An aspartate set among helical phenylalanines marks this site on the target, a DUF596 domain-containing protein from Pseudomonadota. The binder is a nanobody.

Target sequence: MLTQEQIDFIYEDLIHAFDFLWFNIGHAYGMYAAQTDKDSFAERKNDFLFLLGKLLDEGKLKLAKKGKFLSGTTTELVEMFRKSFPDSDEAVDLGGAGIWFFTDECPAGAVWVFKEEGENEQGEKNEDCYLWT

Starting nanobody: AVQLQASGGGFVQPGGSLRLSCAASGFTVDDWANGWFRQAPGKEREFVSAIAAGSDSTYYADSVKGRFTISRDNSKNTVYLQMNSLRAEDTATYYCAAKGTDYDTPEYKIWYWGQGTQVTVSS

Folding the sequences together gives this model.
């Protein structure tokens, strides 16, 4: 289970594909890339799903596939990931770097949301910006 | 700058063989994870094969197991995909990709993708 300090550290470097979020969770458990640890896998998977839900609820993250945003409640979207998520480090990593997140079996990719407030010089509201991974 | 250059695609008859190459620059292929993906028209990109950083551990999609072999040649900084017993369903654009294993810089925290090389298996 991640501490708040570990979550805060992860939040400093979010703007990547989901393999990087998975990597940073592993790093919080003392792992480096290409390492496996069957004893912590279930806990790390739960931490990933917890952060996924948290980021969706905060409006920092949207899910997309084939260039289209996915719809649904946070609970529905997290459960979609839970059901498809592999059962081992070997199955997630597929060569040592979280390659499963780029396969068709992964249900969605990350789109990071940057909220813009206020108005431009023409009085128009600023729009949200997206970073597609 | 990190660059990946895929080559070796072409037209081949069913049962034939091709060898794809992915020449890398800006990193050492042995230090990174390397993989091959493919995308057929109207289909999503799918995983084909991967080779782990710093070891000979290899992984294959079930659809290519026993027919395809991933390897690397550190002296040429190149990763290969040997494709044997090719079938019509192997027709696709093939992409190589690589990811660094160092955890702490933005420059090495993403996958790098090569341009695709077309493989067409047809009578």
């Amino acid at each position: 289970m991640l501490t708040q300090e570990q979550i805060d550290f992860i939040y400093e470097d979010l703007i990547h594909a989901f393999d990087f979020l998975w990597f940073n969770i592993g790093h919080a458990y003392g792992m480096y890339a290409a390492q496996t640890d069957k004893d912590s896998f279930a806990e790390r998977k739960n931490d990933f799903l917890f952060l996924l839900g948290k980021l969706l609820d905060e409006g920092k993250l949207k899910l997309a596939k084939k260039g289209k945003f996915l719809s649904g409640t946070t609970t529905e979207l997290v459960e979609m990931f839970r059901k498809s998520f592999p059962d081992s480090d070997e199955a997630v990593d597929l060569g040592g770097a979280g390659i499963w997140f780029f396969t068709d079996e992964c249900p969605a990719g990350a789109v990071w949301v940057f909220k813009e407030e206020g108005e431009n010089e023409q009085g128009e509201k600023n729009e949200d910006c997206y970073l597609w991974t | 700058a990190v660059q990946l250059q895929a080559s070796g695609g072409g037209f081949v008859q069913p049962g034939g063989s091709l060898r794809l190459s992915c020449a890398a620059s800006g990193f050492t292929v042995d230090d990174w994870a390397n993989g091959w993906f493919r995308q057929a028209p109207g289909k999503e990109r799918e995983f084909v094969s991967a080779i782990a950083a710093g070891s000979d551990s290899t992984y294959y999609a079930d659809s290519v197991k026993g027919r395809f072999t991933i390897s690397r040649d550190n002296s040429k900084n190149t990763v290969y995909l040997q494709m044997n017993s090719l079938r019509a369903e192997d027709t696709a654009t093939y992409y190589c990709a690589a990811k660094g294993t160092d955890y702490d810089t933005p420059e090495y925290k993403i996958w790098y993708w090569g341009q695709g090389t077309q493989v067409t298996v047809s009578s």

All structures and changes in binding here are computed predictions, with none confirmed by measurement. Numbering runs sequentially along each chain and follows no antibody scheme. Each variant is made from the baseline, the best design so far, and compared with it.

At the start, the binder's framework residues Phe37 and Phe47 rest on the target's Phe102 and Ile99, respectively. CDR2 lies alongside, and CDR3 reaches the target's Asp19, Phe20 and Phe23.

## Variant 1

What do A33V, K109Y and I110G do to affinity? They are predicted to lower it.

In CDR3, Lys109 forms a salt bridge with target Asp13 and leans on Phe20, while Ile110 grazes target His16. Ala33 in CDR1 brushes target Gly95 and Ala97. The variant cannot be placed reliably, so its contacts offer no explanation.

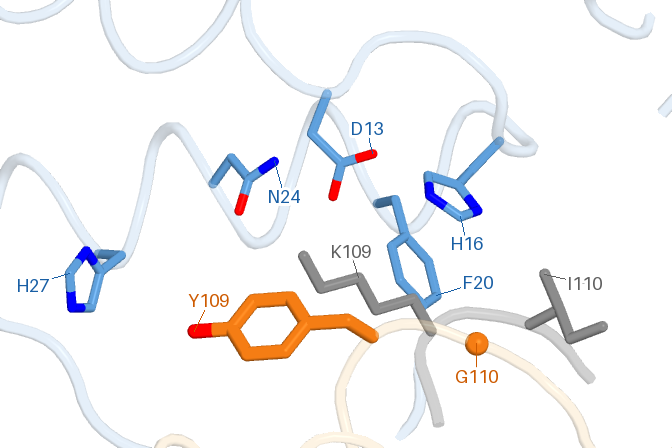
K109Y and I110G near target Asp13, His16 and Phe20, with old side chains gray, new ones orange and target residues blue. In every panel, a dashed line is a polar contact in that particular model; the text goes by what most predictions agree on, which may be fewer bonds.

## Variant 2

Would K109Y and I110G alone be expected to raise or lower binding? Neither; it likely stays about the same, and the baseline stands.

The pose shifts, and binder Tyr109 lies against target Phe20, Phe23 and His27, with Gly110 just reaching Phe20. Aromatic packing may offset the lost salt bridge. The comparison points to A33V as the liability in the previous combination.

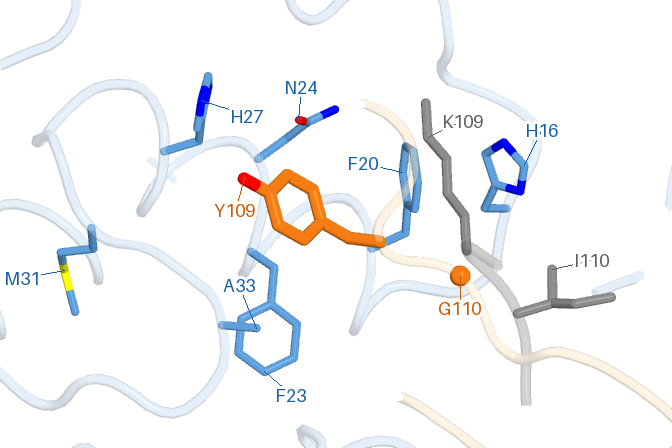
K109Y and I110G beside target His16, Phe20, Phe23 and His27.

## Variant 3

What happens to affinity when K109M is introduced? Predicted affinity rises, and this becomes the baseline.

Binder Met109 gives up the salt bridge to target Asp13 but covers Phe23 as well as Phe20. Binder Tyr103 also gains target Ala33. A flexible, uncharged side chain probably suits these exposed rings better than lysine does.

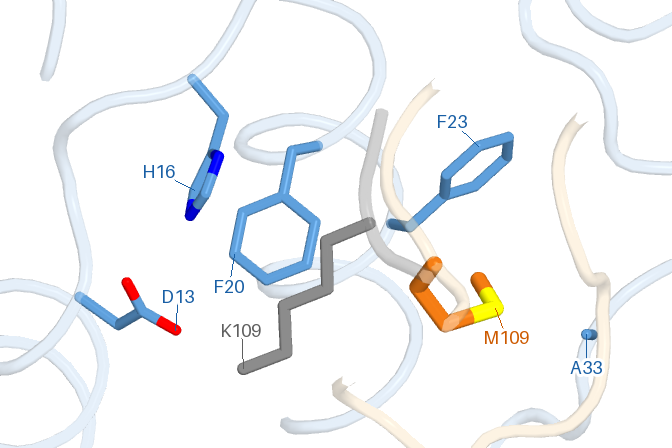
K109M with target Asp13, Phe20 and Phe23.

## Variant 4

Is I110Q a substitution I'd regret ordering? Probably; predicted binding gets much worse.

In this baseline, binder Ile110 sits against target His16 and Phe20. Glutamine yields no dependable pose, perhaps because its polar amide is a poor partner for those ring faces.

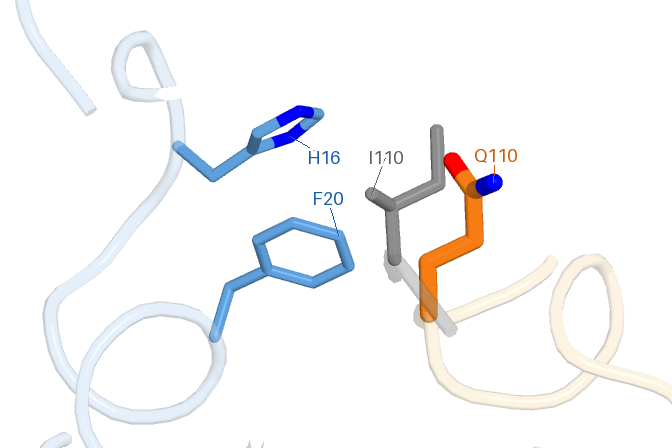
I110Q next to target His16 and Phe20.

## Variant 5

Do A53P and I110G weaken or strengthen binding? They weaken it sharply in the prediction.

Glycine removes the side chain that meets target His16 and Phe20. Proline may distort CDR2 where Ala53 skims target Gly95. No reliable complex emerges, and the two effects cannot be separated.

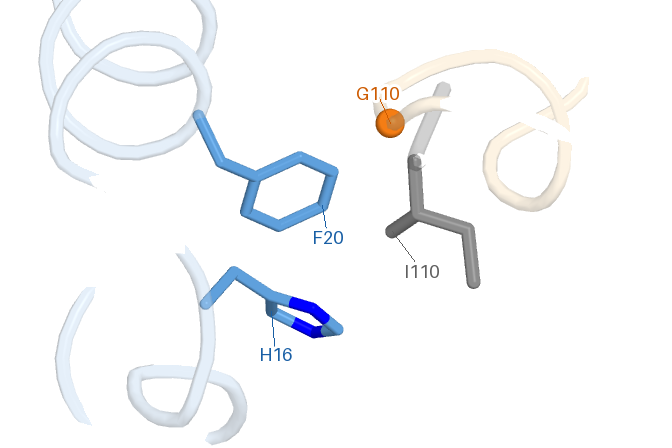
I110G with target His16 and Phe20.

## Variant 6

What do A50V and I110L do to affinity? They lower the computed affinity.

Val50 in CDR2 touches target Ile99 as alanine does, while Leu110 keeps target Phe20 but loses His16. Binder Glu44 loses its hydrogen bond to the target's Gly67 backbone, and binder Trp111 leaves target Ala97. Both substitutions stay nonpolar, which suggests a problem of shape.

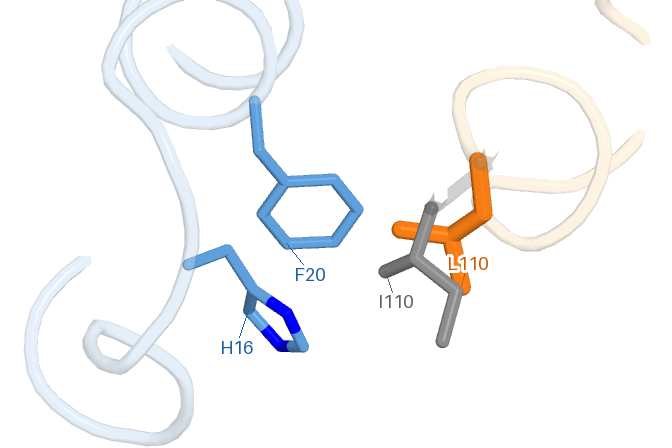
I110L beside target His16 and Phe20.

## Variant 7

Would K99F be expected to raise or lower binding relative to the baseline? Lower it, most likely.

Lys99 in CDR3 pairs with target Asp19 and touches Phe23, whereas Phe99 meets target Ala97. The pose moves, taking binder Tyr103 off target Phe23, His27 and Tyr32. Binder Asp62 gains a backbone hydrogen bond to target Asp104, but their like charges come close. Losing the salt bridge is the likely cost.

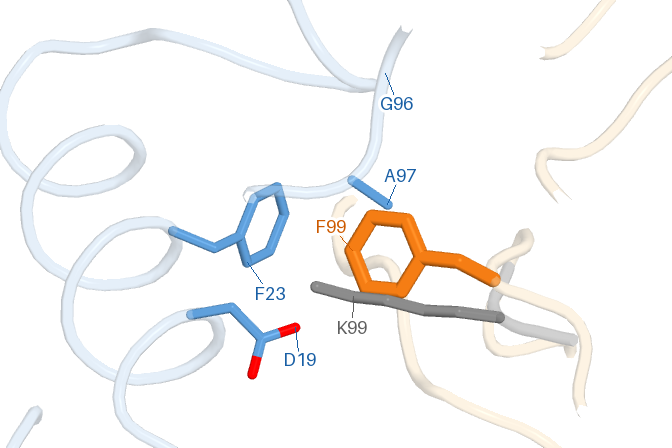
K99F among target Asp19, Phe23 and Ala97.

## Variant 8

What happens when K99F, D102L and P106R enter together? Predicted affinity falls steeply.

The lysine that pairs with target Asp19 is again removed. The other CDR3 residues replaced, Asp102 and Pro106, only brush target Ala33 and Phe20, respectively. Arginine may be unwelcome beside that ring, but there is no trustworthy pose to show it.

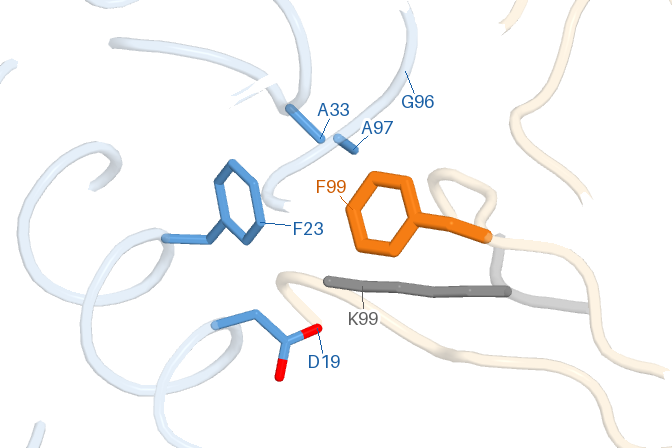
K99F near target Asp19, Phe23 and Ala97.

## Variant 9

Would I regret ordering Y59K with P106Y? No, predicted binding improves, and both join the baseline.

In CDR2, Tyr59 covers target Leu94, Ile99 and Thr103; Lys59 keeps Ile99 and adds a salt bridge to target Glu105. Binder Tyr106 settles against target Phe20, which proline hardly reaches, and hydrogen-bonds to Asn24. Binder Tyr103 loses target Ala33. Either substitution could supply the gain.

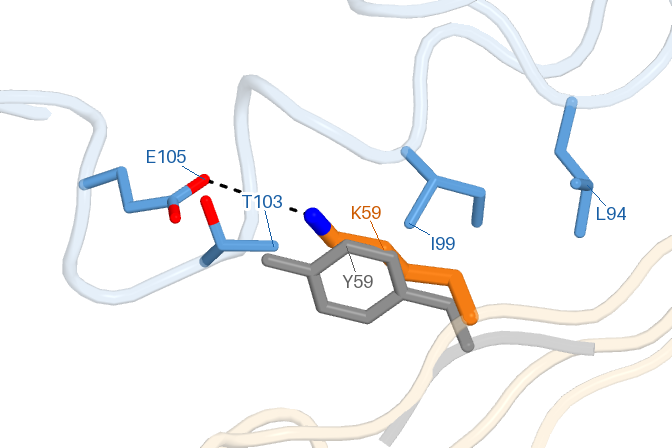
Y59K with target Leu94, Ile99, Thr103 and Glu105.

## Variant 10

Do A52F and W111M weaken or strengthen binding? They are expected to weaken it greatly.

Trp111 in CDR3 hydrogen-bonds to target Asp19 while covering Ile99 and Phe102, and methionine cannot donate that bond. Phenylalanine may also crowd the spot where CDR2's Ala52 meets target Leu94. Without a credible pose, both explanations remain open.

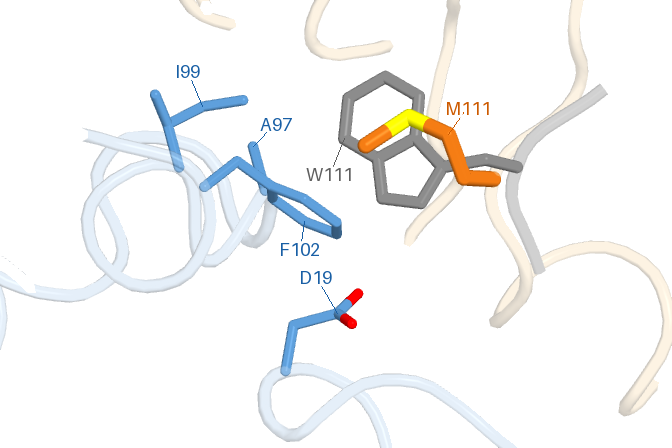
W111M amid target Asp19, Ile99 and Phe102.

## Variant 11

What does K99F do to affinity with Lys59 and Tyr106 in the binder? It lowers predicted affinity by a wide margin.

Binder Phe99 touches target Gly96 and Ala97 in place of the Asp19 salt bridge. The pose shifts, and binder Glu44 lets go of target Lys66 and Gly67. Again, packing seems unable to replace the charge pair.

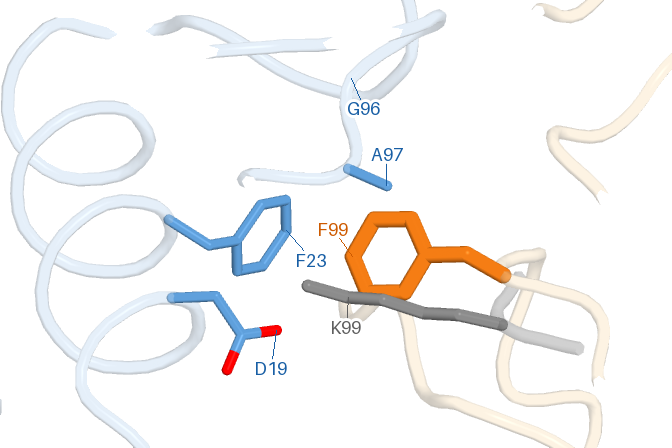
K99F beside target Asp19, Gly96 and Ala97.

## Variant 12

Would Y106R and W111Y be expected to raise or lower binding? Lower it, most likely by a lot.

Arginine replaces the binder ring that meets target Phe20 and Asn24. Tyrosine at binder position 111 is still aromatic, but may not span target Asp19, Ile99 and Phe102 as tryptophan does. The variant's placement is too uncertain to check this.

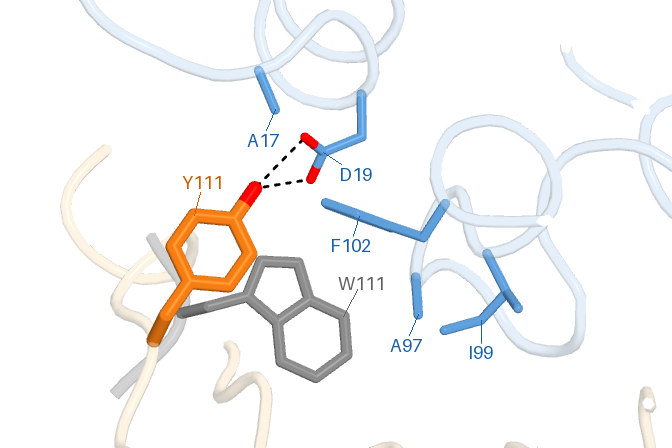
W111Y with target Asp19, Ile99 and Phe102.

## Variant 13

What happens to affinity with A52I, T101N and D104V? Modelled affinity drops sharply.

Binder Ile52 loses target Leu94 and only grazes Gly95. In CDR3, Asn101 trades threonine's packing against target Gly96 for glancing contact with Ala33 and Ala34, and Val104 loses a faint touch on target Tyr32. Binder Lys59 also leaves target Ile99 and Glu105. The larger residues at 52 and 101 may fit poorly against the target's glycine-rich loop.

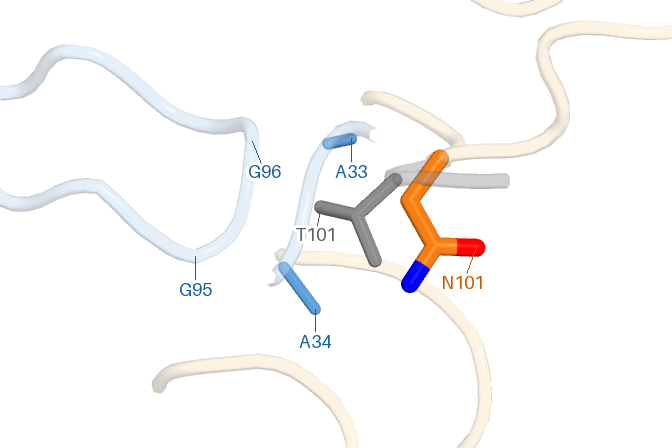
T101N near target Ala33, Ala34 and Gly96.

## Variant 14

Are A33V, M109Y and I110G an order I'd regret? Probably; computed binding gets worse.

Binder Val33 now fits against target Gly95 and Ala97, and Tyr109 covers target Phe20 and Phe23 just as methionine does. Gly110 loses isoleucine's contact with target His16, a plausible cause that this variant does not isolate.

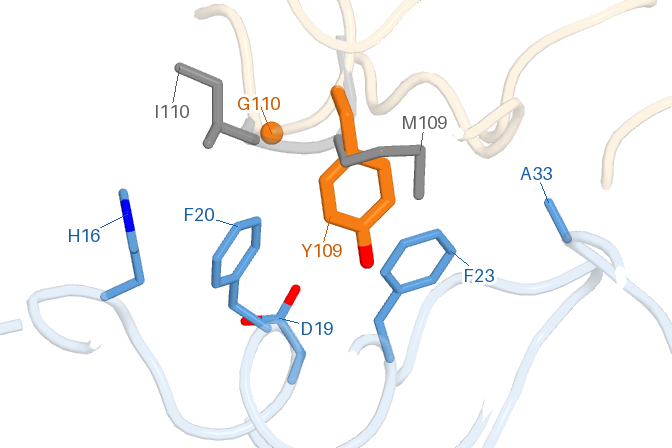
M109Y and I110G beside target His16, Phe20 and Phe23.

## Variant 15

Do D102L, Y103V and D104I weaken or strengthen binding? They strengthen predicted binding, and all three carry forward.

The new CDR3 side chains do little directly. Leu102 grazes target Ala34, Ile104 has no lasting contact, and Val103 surrenders tyrosine's hold on target Phe23, Asn24 and His27. Binder Lys59 even loses its salt bridge to target Glu105.

However, binder Tyr106 gains target Phe9 and Phe23, and binder Lys99 gains a hydrogen bond to the target's Ala97 backbone. Together, the substitutions may let the loop seat those residues better.

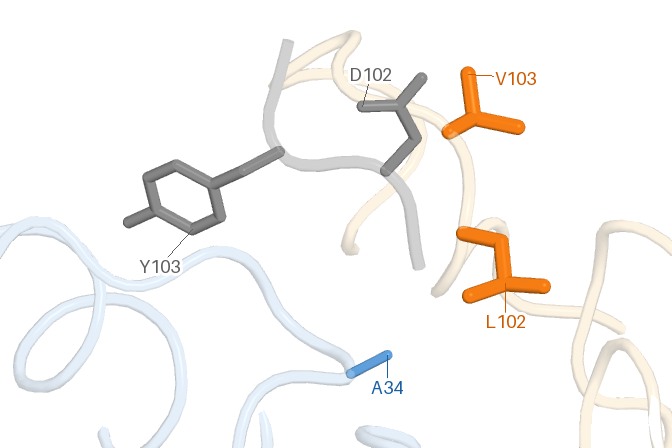
Y103V and D102L near target Ala34, with the old binder laid onto the new pose.

## Variant 16

What does K59Y do to affinity? It is predicted to lower it greatly.

Binder Tyr59 keeps target Ile99 and adds Leu94. Farther away, binder Tyr106 gains a hydrogen bond to target Asp13 but loses Phe23 and His27, and binder Glu44 loses its bond to the target's Lys66 backbone. The baseline already lacks the Glu105 salt bridge, so local contacts do not explain the drop, though the distant losses might.

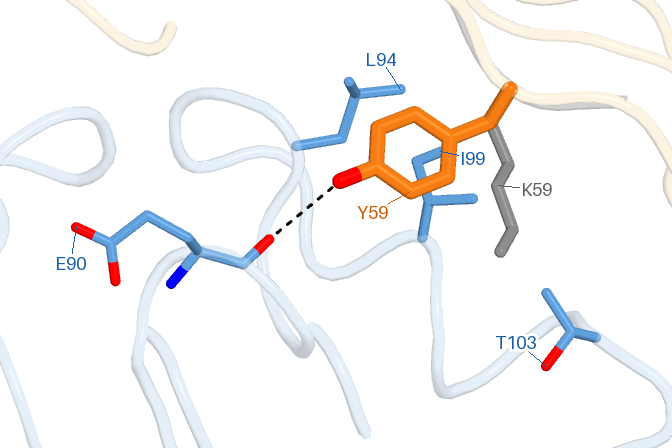
K59Y with target Leu94, Ile99 and Thr103.

## Variant 17

Would A52I, Y106S and W111Y be expected to raise or lower binding? Lower it, most likely severely.

Serine is too small to match binder Tyr106 across target Phe9, Phe20, Phe23, Asn24 and His27. The binder also gives up Trp111, a partner of target Asp19, and enlarges Ala52 beside target Leu94. No convincing pose results, and any of these could contribute.

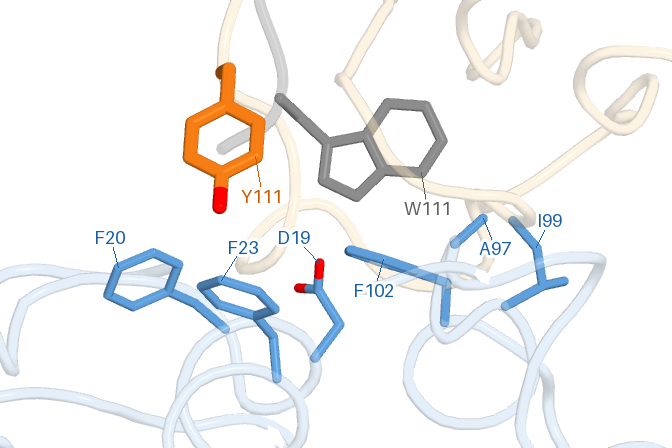
W111Y near target Asp19, Ile99 and Phe102, with the variant laid onto the earlier design's pose.

## Variant 18

What happens when A50T and K59N are introduced? Predicted affinity falls a long way.

Binder Ala50 and Lys59 both rest against target Ile99. Threonine and asparagine may bring polar groups too close to that nonpolar side chain, although the variant has no reliable structure to support the idea.

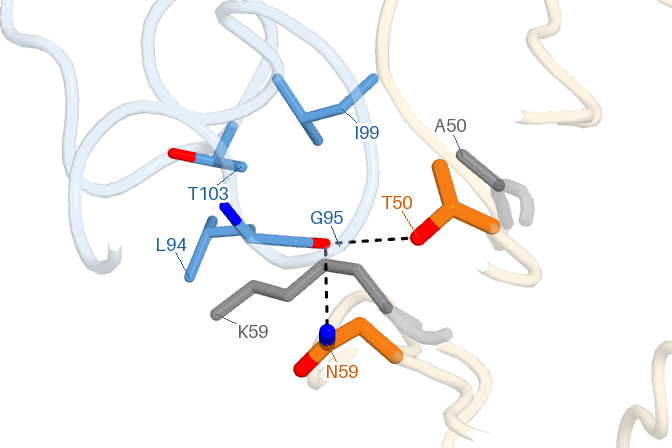
A50T and K59N around target Leu94, Ile99 and Thr103.

## The design and the site

The best design is variant 15, which carries Y59K, D102L, Y103V, D104I, P106Y and K109M. It is predicted to bind far better than the start, with a confidently modelled interface.

Final nanobody: AVQLQASGGGFVQPGGSLRLSCAASGFTVDDWANGWFRQAPGKEREFVSAIAAGSDSTKYADSVKGRFTISRDNSKNTVYLQMNSLRAEDTATYYCAAKGTLVITYEYMIWYWGQGTQVTVSS

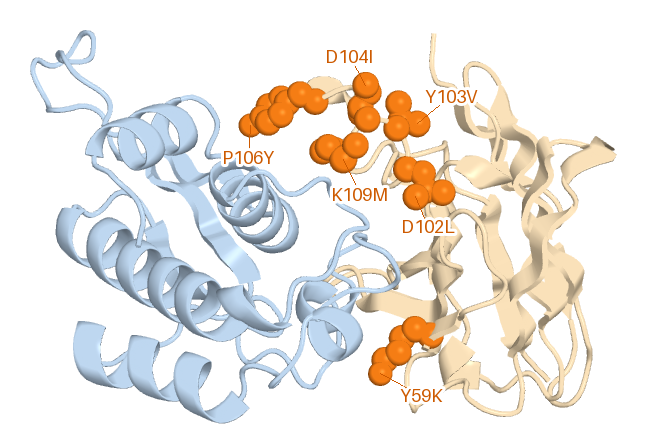
The whole final complex, with the target pale blue, the binder pale orange and side chains that differ from the start as orange spheres.

The predictions favor a binder that meets target Asp19 with a positive charge from Lys99 and a hydrogen bond from Trp111. On the target's aromatic surface around Phe20 and Phe23, they favor a binder tyrosine at 106 that also bonds to target Asn24, a flexible nonpolar methionine at 109, and isoleucine at 110. Aliphatic residues at binder positions 102 to 104 are favored as a group, despite making little contact.

Along the target's Leu94 to Phe102 stretch, the favored binder keeps Phe37, Phe47 and Trp111 for aromatic packing, small residues at 50, 52 and 101, and lysine at 59. The clearest things to avoid in the binder are phenylalanine at 99, glutamine at 110 and, with the final CDR3, tyrosine at 59. Replacing Tyr106 or Trp111, or enlarging Ala50 or Ala52, is also disfavored, though that evidence comes only from combined substitutions.